Shaping a minibinder against a TetR family regulator domain

A histidine on one of the target's helices stood out in a site lined with leucines and aromatic rings. The target was a TetR family transcriptional regulator C-terminal domain-containing protein from Actinomycetes, and the binder a helical miniprotein of 66 residues. All structures and binding effects described here were computed, and none was measured.

Target sequence: EHDLLLVEPSPASTPDEQLRESLRRVADPGLLTTPYLSLRLHLWALAQADEEFARINAAAFDRYLQGLAALIGNAVSGLSQDESRERAADIVVVQNGMWLTTLLGIDKAAIERGIARTEEIAFAPSRHQAGS

Starting binder sequence: MLDKESLKEEFVEFLKDPDDDDEFIAELLDAVESSKNEKDIFEYALDYFYYLPFFKFSDDFDDDED

A model of the two together, with the target as the first chain:
């Protein structure tokens, strides 16, 4: 049944907690398995090799950025829509890098550093607040 | 080889996790297995990777019991 998708969020689920959980969930050890990461590589290869698949992939990335930007805007007061999107875009760069370096076995500490970096990017003081 | 035909086989194998009896995963697997449209299979995989892990906040989703 679909009832399980309609249940209320966790009682501790504030906007801040939702954003932190999202940033950590993409690095969940249960998700960062070799089959998961290999499949991500496969999707990238197809998007690079085929113009129509590139367009489909770009649309999916845009939806991901919009969702992440919304979480950031809800959690961090004083950000314009453009600022939230910029932070989301920078976060995605870090996420892609940590997934790739994990897949290739290059740096086992990349996940923890990546999570920390994405939290720093997400929760930075707004430029408006910092200057005034 | 990372071609379009092998994506379906890889994604089907990935989704056939015997420890995961989630109704959404079961429906997604059925859609992928029955599809002959390579673009649809590609989009199903993108939706899985970008939607499910990122926006899943319910503990009950992990306790899904059919």
């Amino acid at each position: 049944e679909h009832d399980l998708l309609l249940v209320e969020p966790s009682p501790a689920s504030t906007p801040d907690e939702q954003l932190r959980e999202s940033l950590r969930r993409v690095a969940d050890p249960g998700l960062l398995t070799t089959p998961y990461l290999s499949l991500r590589l496969h999707l990238w290869a197809l998007a690079q090799a085929d113009e129509e698949f590139a367009r489909i992939n770009a649309a999916a990335f845009d939806r991901y950025l919009q969702g992440l930007a919304a979480l950031i805007g809800n959690a961090v007061s004083g950000l314009s829509q453009d600022e939230s999107r910029e932070r989301a875009a920078d976060i995605v760069v870090v996420q892609n890098g940590m997934w790739l370096t994990t897949l290739l076995g290059i740096d086992k500490a990349a996940i923890e550093r990546g999570i920390a970096r994405t939290e720093e990017i997400a929760f930075a003081p707004s430029r408006h607040q910092a200057g005034s | 080889m990372l071609d379009k035909e092998s994506l379906k086989e890889e994604f089907v194998e990935f989704l056939k996790d015997p420890d995961d009896d989630d109704e959404f995963i079961a429906e997604l697997l059925d859609a992928v297995e029955s599809s002959k449209n390579e673009k649809d299979i590609f989009e199903y995989a993108l939706d899985y990777f970008y939607y499910l892990p990122f926006f899943k906040f319910s503990d009950d989703f992990d306790d899904d019991e059919d």

The binder's first helix lay against that histidine, His42, while its third helix covered a patch including the target's Leu43, Phe53, Ile56 and Tyr64. Each mutant of the binder was compared with the parent sequence, meaning the best design up to that point.

The first mutant combined D3G and L7I. Binder Asp3 had made a backbone hydrogen bond to target His42, and binder Leu7 had rested against the target's His42, Leu43 and Leu46. With these changes, predicted binding dropped. Ile7 kept the same neighbours, but Gly3 made no lasting contact, the binder shifted, and its Lys4 lost a salt bridge to target Asp50. Either glycine's flexibility or isoleucine's branching may have unsettled this end.

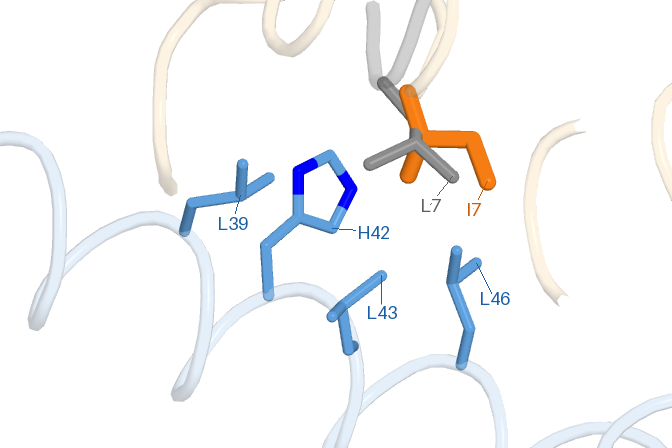
L7I beside target His42, Leu43 and Leu46, with the old side chain gray, the new one orange and target residues blue. Each close-up shows one of several predicted models, with close polar atoms joined by dashes; the text follows the consensus of the predictions, so the two can differ.

Next came F49Y and S58E. Binder Phe49 had sat among the target's Tyr36, Leu39, Arg40 and Leu43, while binder Ser58 had no regular partner. All told, the mutant was predicted to bind more weakly. Tyr49 kept those contacts and added hydrogen bonds to the backbone of target Tyr36 and Arg40, Glu58 stayed free, and binder Phe54 changed partners. Accommodating the hydroxyl may have disturbed packing further along the helix.

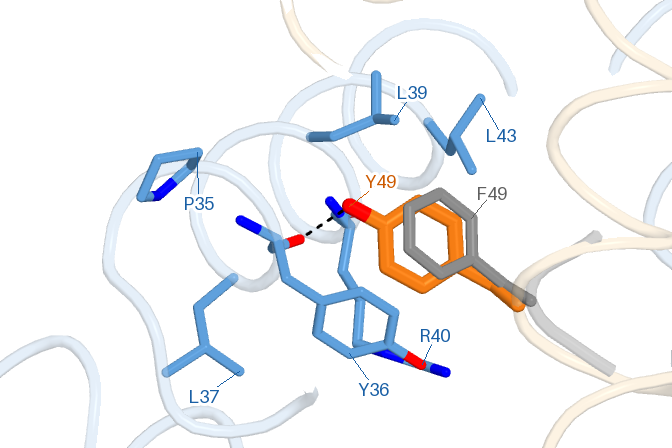
F49Y among target Tyr36, Leu39, Arg40 and Leu43.

D3S, L7V and E10N altered binder residues that all touched target His42; Glu10 had also hydrogen-bonded to the target's Ser38 and Leu39 backbone. This mutant showed far poorer predicted binding. It could not be placed reliably on the target, so no new contacts could be read, though the shorter side chains at 7 and 10 plausibly fell short of their partners.

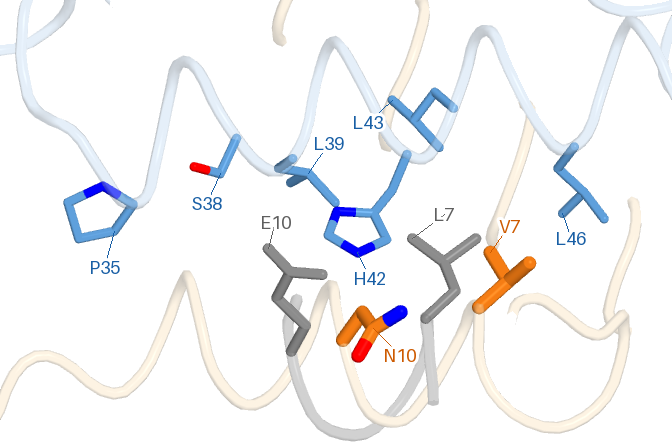
L7V and E10N with target Ser38, Leu39, His42 and Leu43.

L2N and E10L replaced the same glutamate along with binder Leu2, which had leaned on target His42 and Ala45. For this pair, computed binding was lower. Asn2 found no partner, Leu10 merely touched His42, and the binder moved, breaking the bonds made by its Asp3 and Lys4. A leucine side chain cannot form hydrogen bonds, which probably contributed.

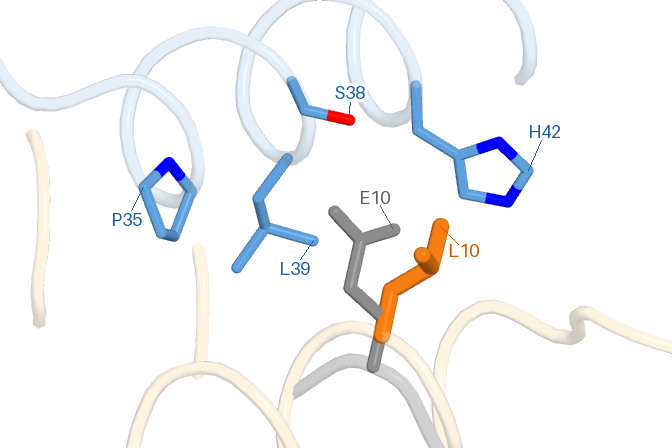
E10L near target Ser38, Leu39 and His42.

L2Y and D47Y changed Leu2 again, together with binder Asp47, which had formed a salt bridge with target Arg63. Binding rose in the model, and this mutant became the parent sequence. Tyr2 covered the target's Leu41 as well as His42 and Ala45, while Tyr47 met target Leu4. The broad rings may have buried more surface, though their contributions could not be separated.

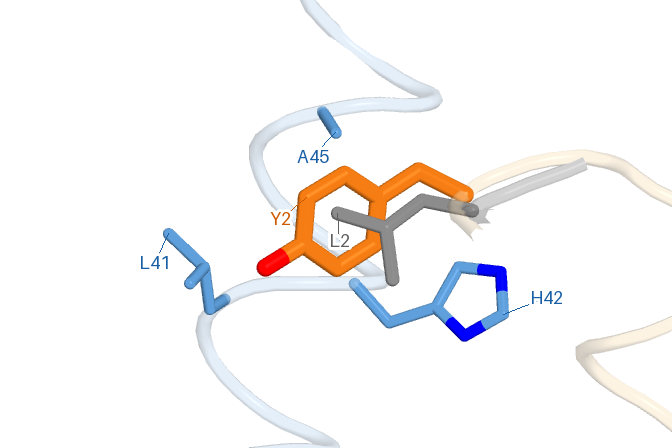
L2Y beside target Leu41, His42 and Ala45.

K39A and L46V fell in the third helix. Binder Lys39 had lain along target Phe53 and Ile56 and paired with Glu52; binder Leu46 had touched target Ile56, Asn57 and Ala60. Overall, the mutant was predicted to bind about as well, and was not kept. Ala39 retained Phe53, Val46 met target Leu43 and Ala60, and binder Phe42 reached target Ala47. Gains and losses perhaps cancelled.

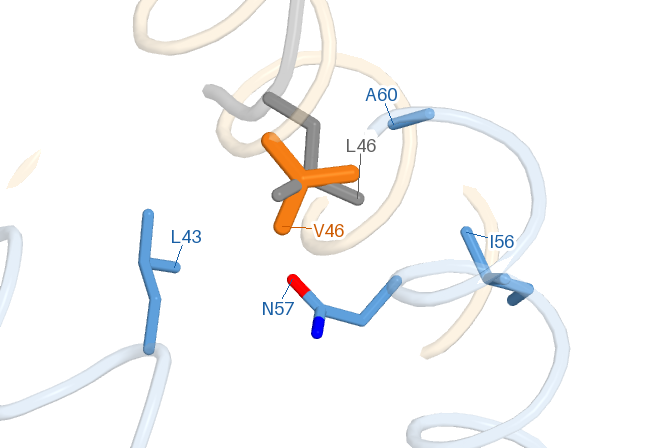
L46V among target Leu43, Ile56, Asn57 and Ala60.

K39A was then paired with P18L, removing the same lysine and a first-helix proline that had no stable target contact. The mutant showed better predicted binding and became the parent sequence. Leu18 stayed off the target and Ala39 only grazed it. Binder Phe42 again reached target Ala47, and target Arg63 left binder Tyr51 for a salt bridge with binder Glu43. Replacing proline may have steadied the helix, but neither change was tested alone.

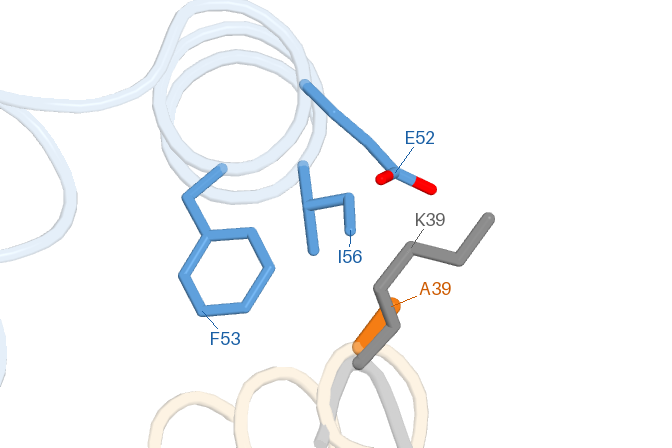
K39A near target Glu52, Phe53 and Ile56.

F42M and F54W exchanged two binder phenylalanines. Phe42 had nestled among the target's Leu43, Leu46, Ala47, Phe53, Ile56 and Asn57, and Phe54 against its Ser22, Tyr64 and Leu71. For these changes, modelled binding was lower. Met42 held only Leu43, Phe53 and Ile56, and Trp54 just brushed target Leu6 and Val7. Methionine may have underfilled one hollow while tryptophan was too bulky for the other.

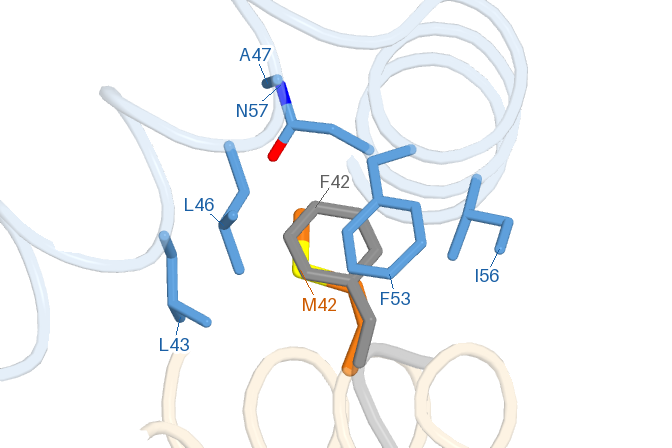
F42M among target Leu43, Leu46, Phe53 and Ile56.

F24S and K56Y lay at the margin, where binder Phe24 had touched target His2 and binder Lys56 had skimmed target Val7 and Arg25. Predicted binding held roughly steady, and the parent sequence stayed. Ser24 and Tyr56 made only glancing contact with target Leu5 and Val7, respectively, suggesting that little rested on either.

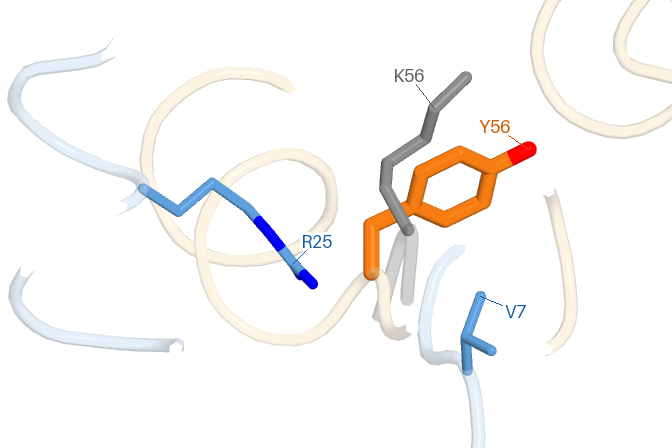
K56Y near target Val7 and Arg25.

Another mutant carried F24E, E38M and L46N. The old residues had, in turn, touched the target's His2, grazed its Phe53, and covered its Ile56, Asn57 and Ala60. Taken together, the changes were predicted to weaken binding. Glu24 lost contact, Met38 remained marginal, Asn46 kept only Ala60, and binder Glu43 lost its salt bridge. A polar amide probably suited this largely nonpolar patch less than leucine or valine did.

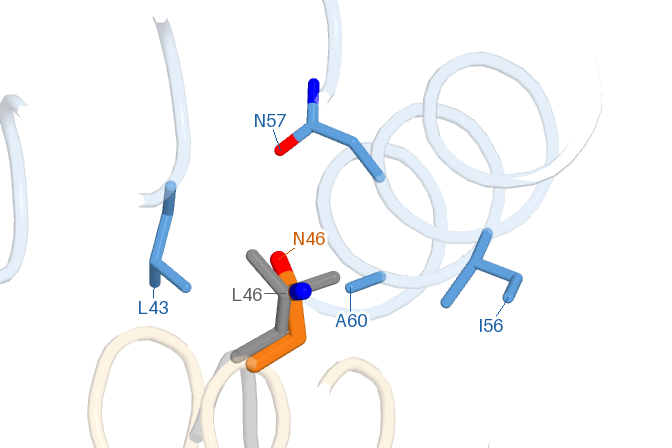
L46N among target Leu43, Ile56, Asn57 and Ala60.

S6K and F55L replaced binder Ser6, lightly touching target His42, and binder Phe55, resting on target Val7. The mutant showed poorer computed binding. Lys6 had no lasting partner and Leu55 scarcely reached target Leu6. The binder shifted, parting its Glu10 from target Ser38 and its Glu43 from target Arg63, which may explain the decline.

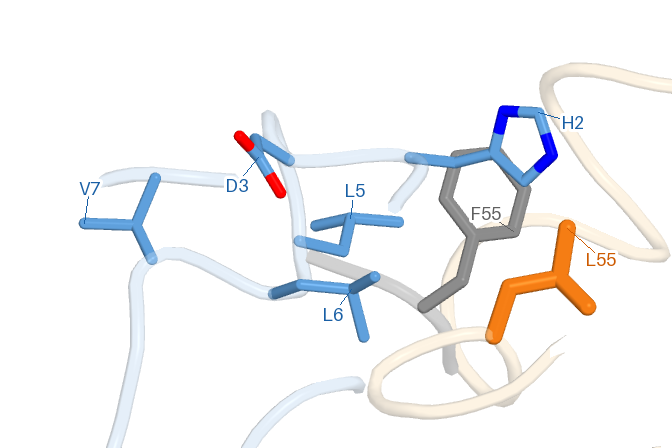
F55L near target Leu5, Leu6 and Val7.

D20S, D30K and F49I changed two binder aspartates without steady target contacts, plus the ring lodged among target Tyr36, Leu39, Arg40 and Leu43. For this trio, predicted binding was higher, and all three entered the parent sequence. Ile49 kept the ring's neighbours, while Ser20 and Lys30 stayed free, so the contacts did not explain the gain. A better fit at 49 or less negative charge on an acidic binder might have helped.

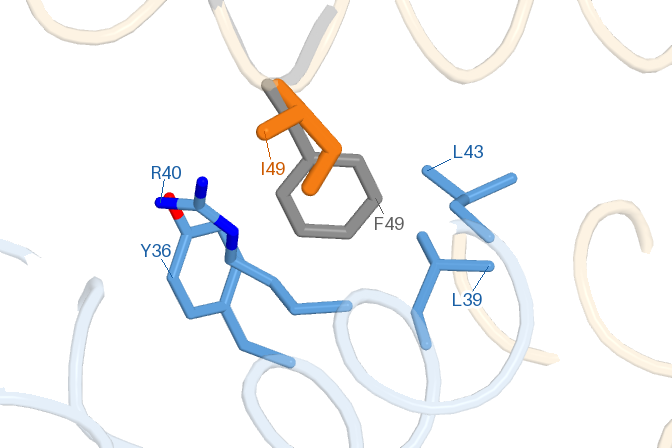
F49I among target Tyr36, Leu39, Arg40 and Leu43.

D3S and F61L affected binder loops, where Asp3 had bonded to target His42 and Phe61 had no regular partner. Modelled binding remained about level, and neither change was kept. Leu61 stayed unengaged and Ser3 preserved the backbone hydrogen bond, which apparently did not require aspartate.

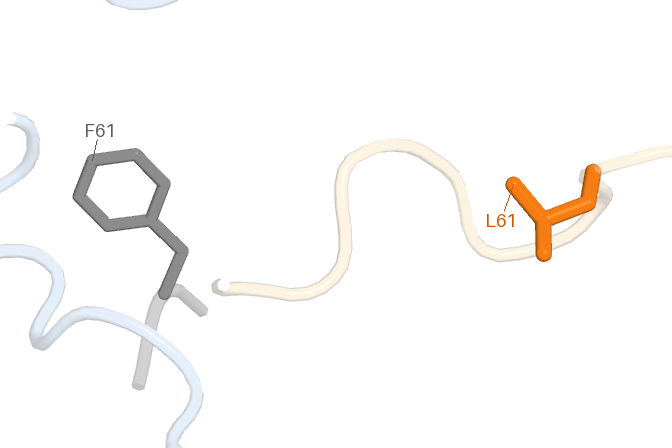
F61L, with the old binder laid onto the new pose and no target residue close enough to draw.

K4N and K56R replaced two binder lysines. Lys4 had paired with target Asp50 and lain against Phe53, whereas Lys56 had only skimmed target Arg25. All told, the mutant was expected to bind far more weakly. Asn4 made faint contact with target Leu46 and Phe53, as did Arg56 with target Leu6 and Glu8. Since position 56 had tolerated tyrosine, losing the charge and reach of Lys4 was the likelier cause.

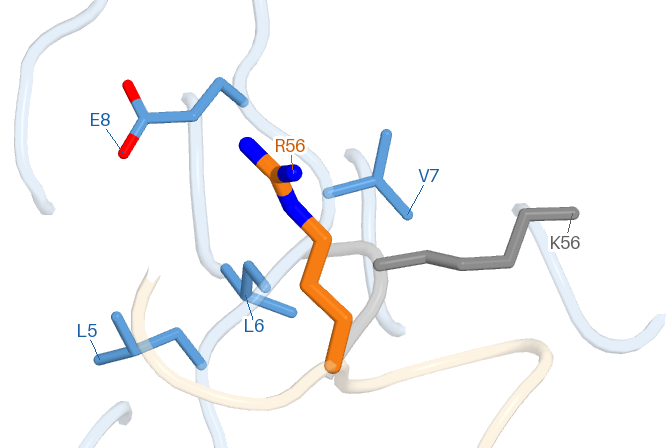
K56R near target Leu6, Val7 and Glu8, with the old binder laid onto the new pose.

E10L and Y50F altered binder Glu10, hydrogen-bonded to target Ser38, Leu39 and His42, and binder Tyr50, set against target Ala60, Phe61 and Tyr64. The mutant showed much poorer predicted binding. Phe50 kept its neighbours, but Leu10 lay on Leu39 and His42 without hydrogen bonds. Binder Leu7 also left His42, and binder Glu43 lost its salt bridge. Both mutants containing E10L had fared worse, pointing to the glutamate without isolating it.

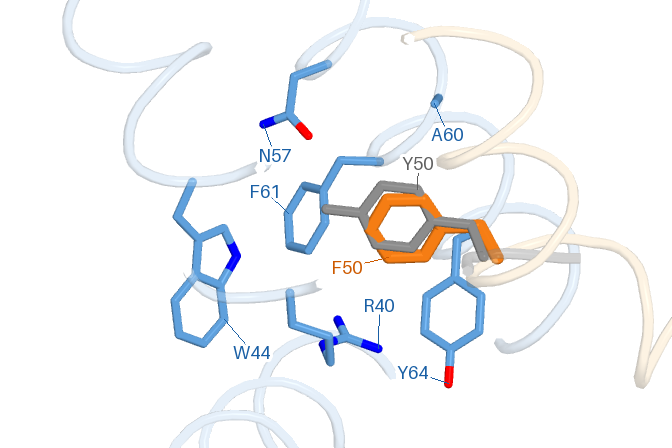
Y50F beside target Ala60, Phe61 and Tyr64.

L7A and S58L changed binder Leu7, seated on target His42, Leu43 and Leu46, and binder Ser58, which had grazed target Val7. For this pair, computed binding was far lower. No dependable arrangement of the complex emerged, but alanine would plausibly leave a gap where leucine had sat.

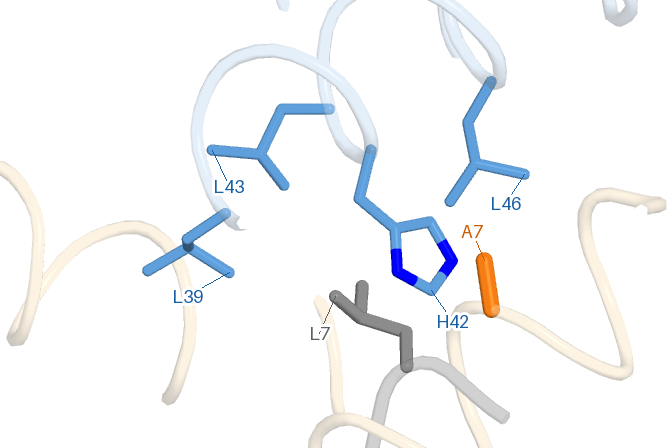
L7A near target His42, Leu43 and Leu46, with the mutant laid onto the earlier design's pose.

The best design therefore carried L2Y, P18L, D20S, D30K, K39A, D47Y and F49I. It was predicted to bind far better than the starting binder, with a confidently modelled interface.

Final binder sequence: MYDKESLKEEFVEFLKDLDSDDEFIAELLKAVESSKNEADIFEYALYYIYYLPFFKFSDDFDDDED

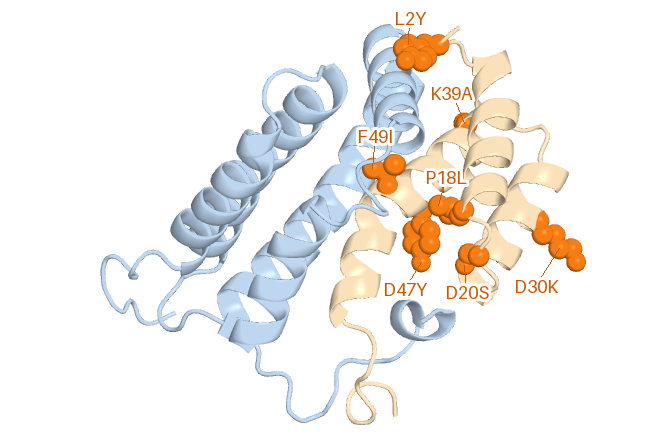
The whole final complex, with the target pale blue, the binder pale orange and side chains that differ from the start as orange spheres.

Although changes always came in groups, the predictions favored a recognizable arrangement around target His42: a broad ring at binder position 2, a backbone hydrogen bond at 3, leucine at 7, and glutamate at 10 bonding to the histidine and target Ser38. A long, positive side chain at 4 paired with target Asp50. Along the third helix, they favored nonpolar packing, with binder Phe42 and Leu46 over target Leu43 and Ile56, isoleucine at 49 against target Tyr36 and Leu39, an aromatic ring at 50 beside target Phe61, and phenylalanine at 54. Alanine sufficed at 39. The changes to avoid, by these predictions, were shrinking binder Leu7, removing the charge of Lys4 or Glu10, giving up the ring at 42, and adding polar groups at 46 or 49.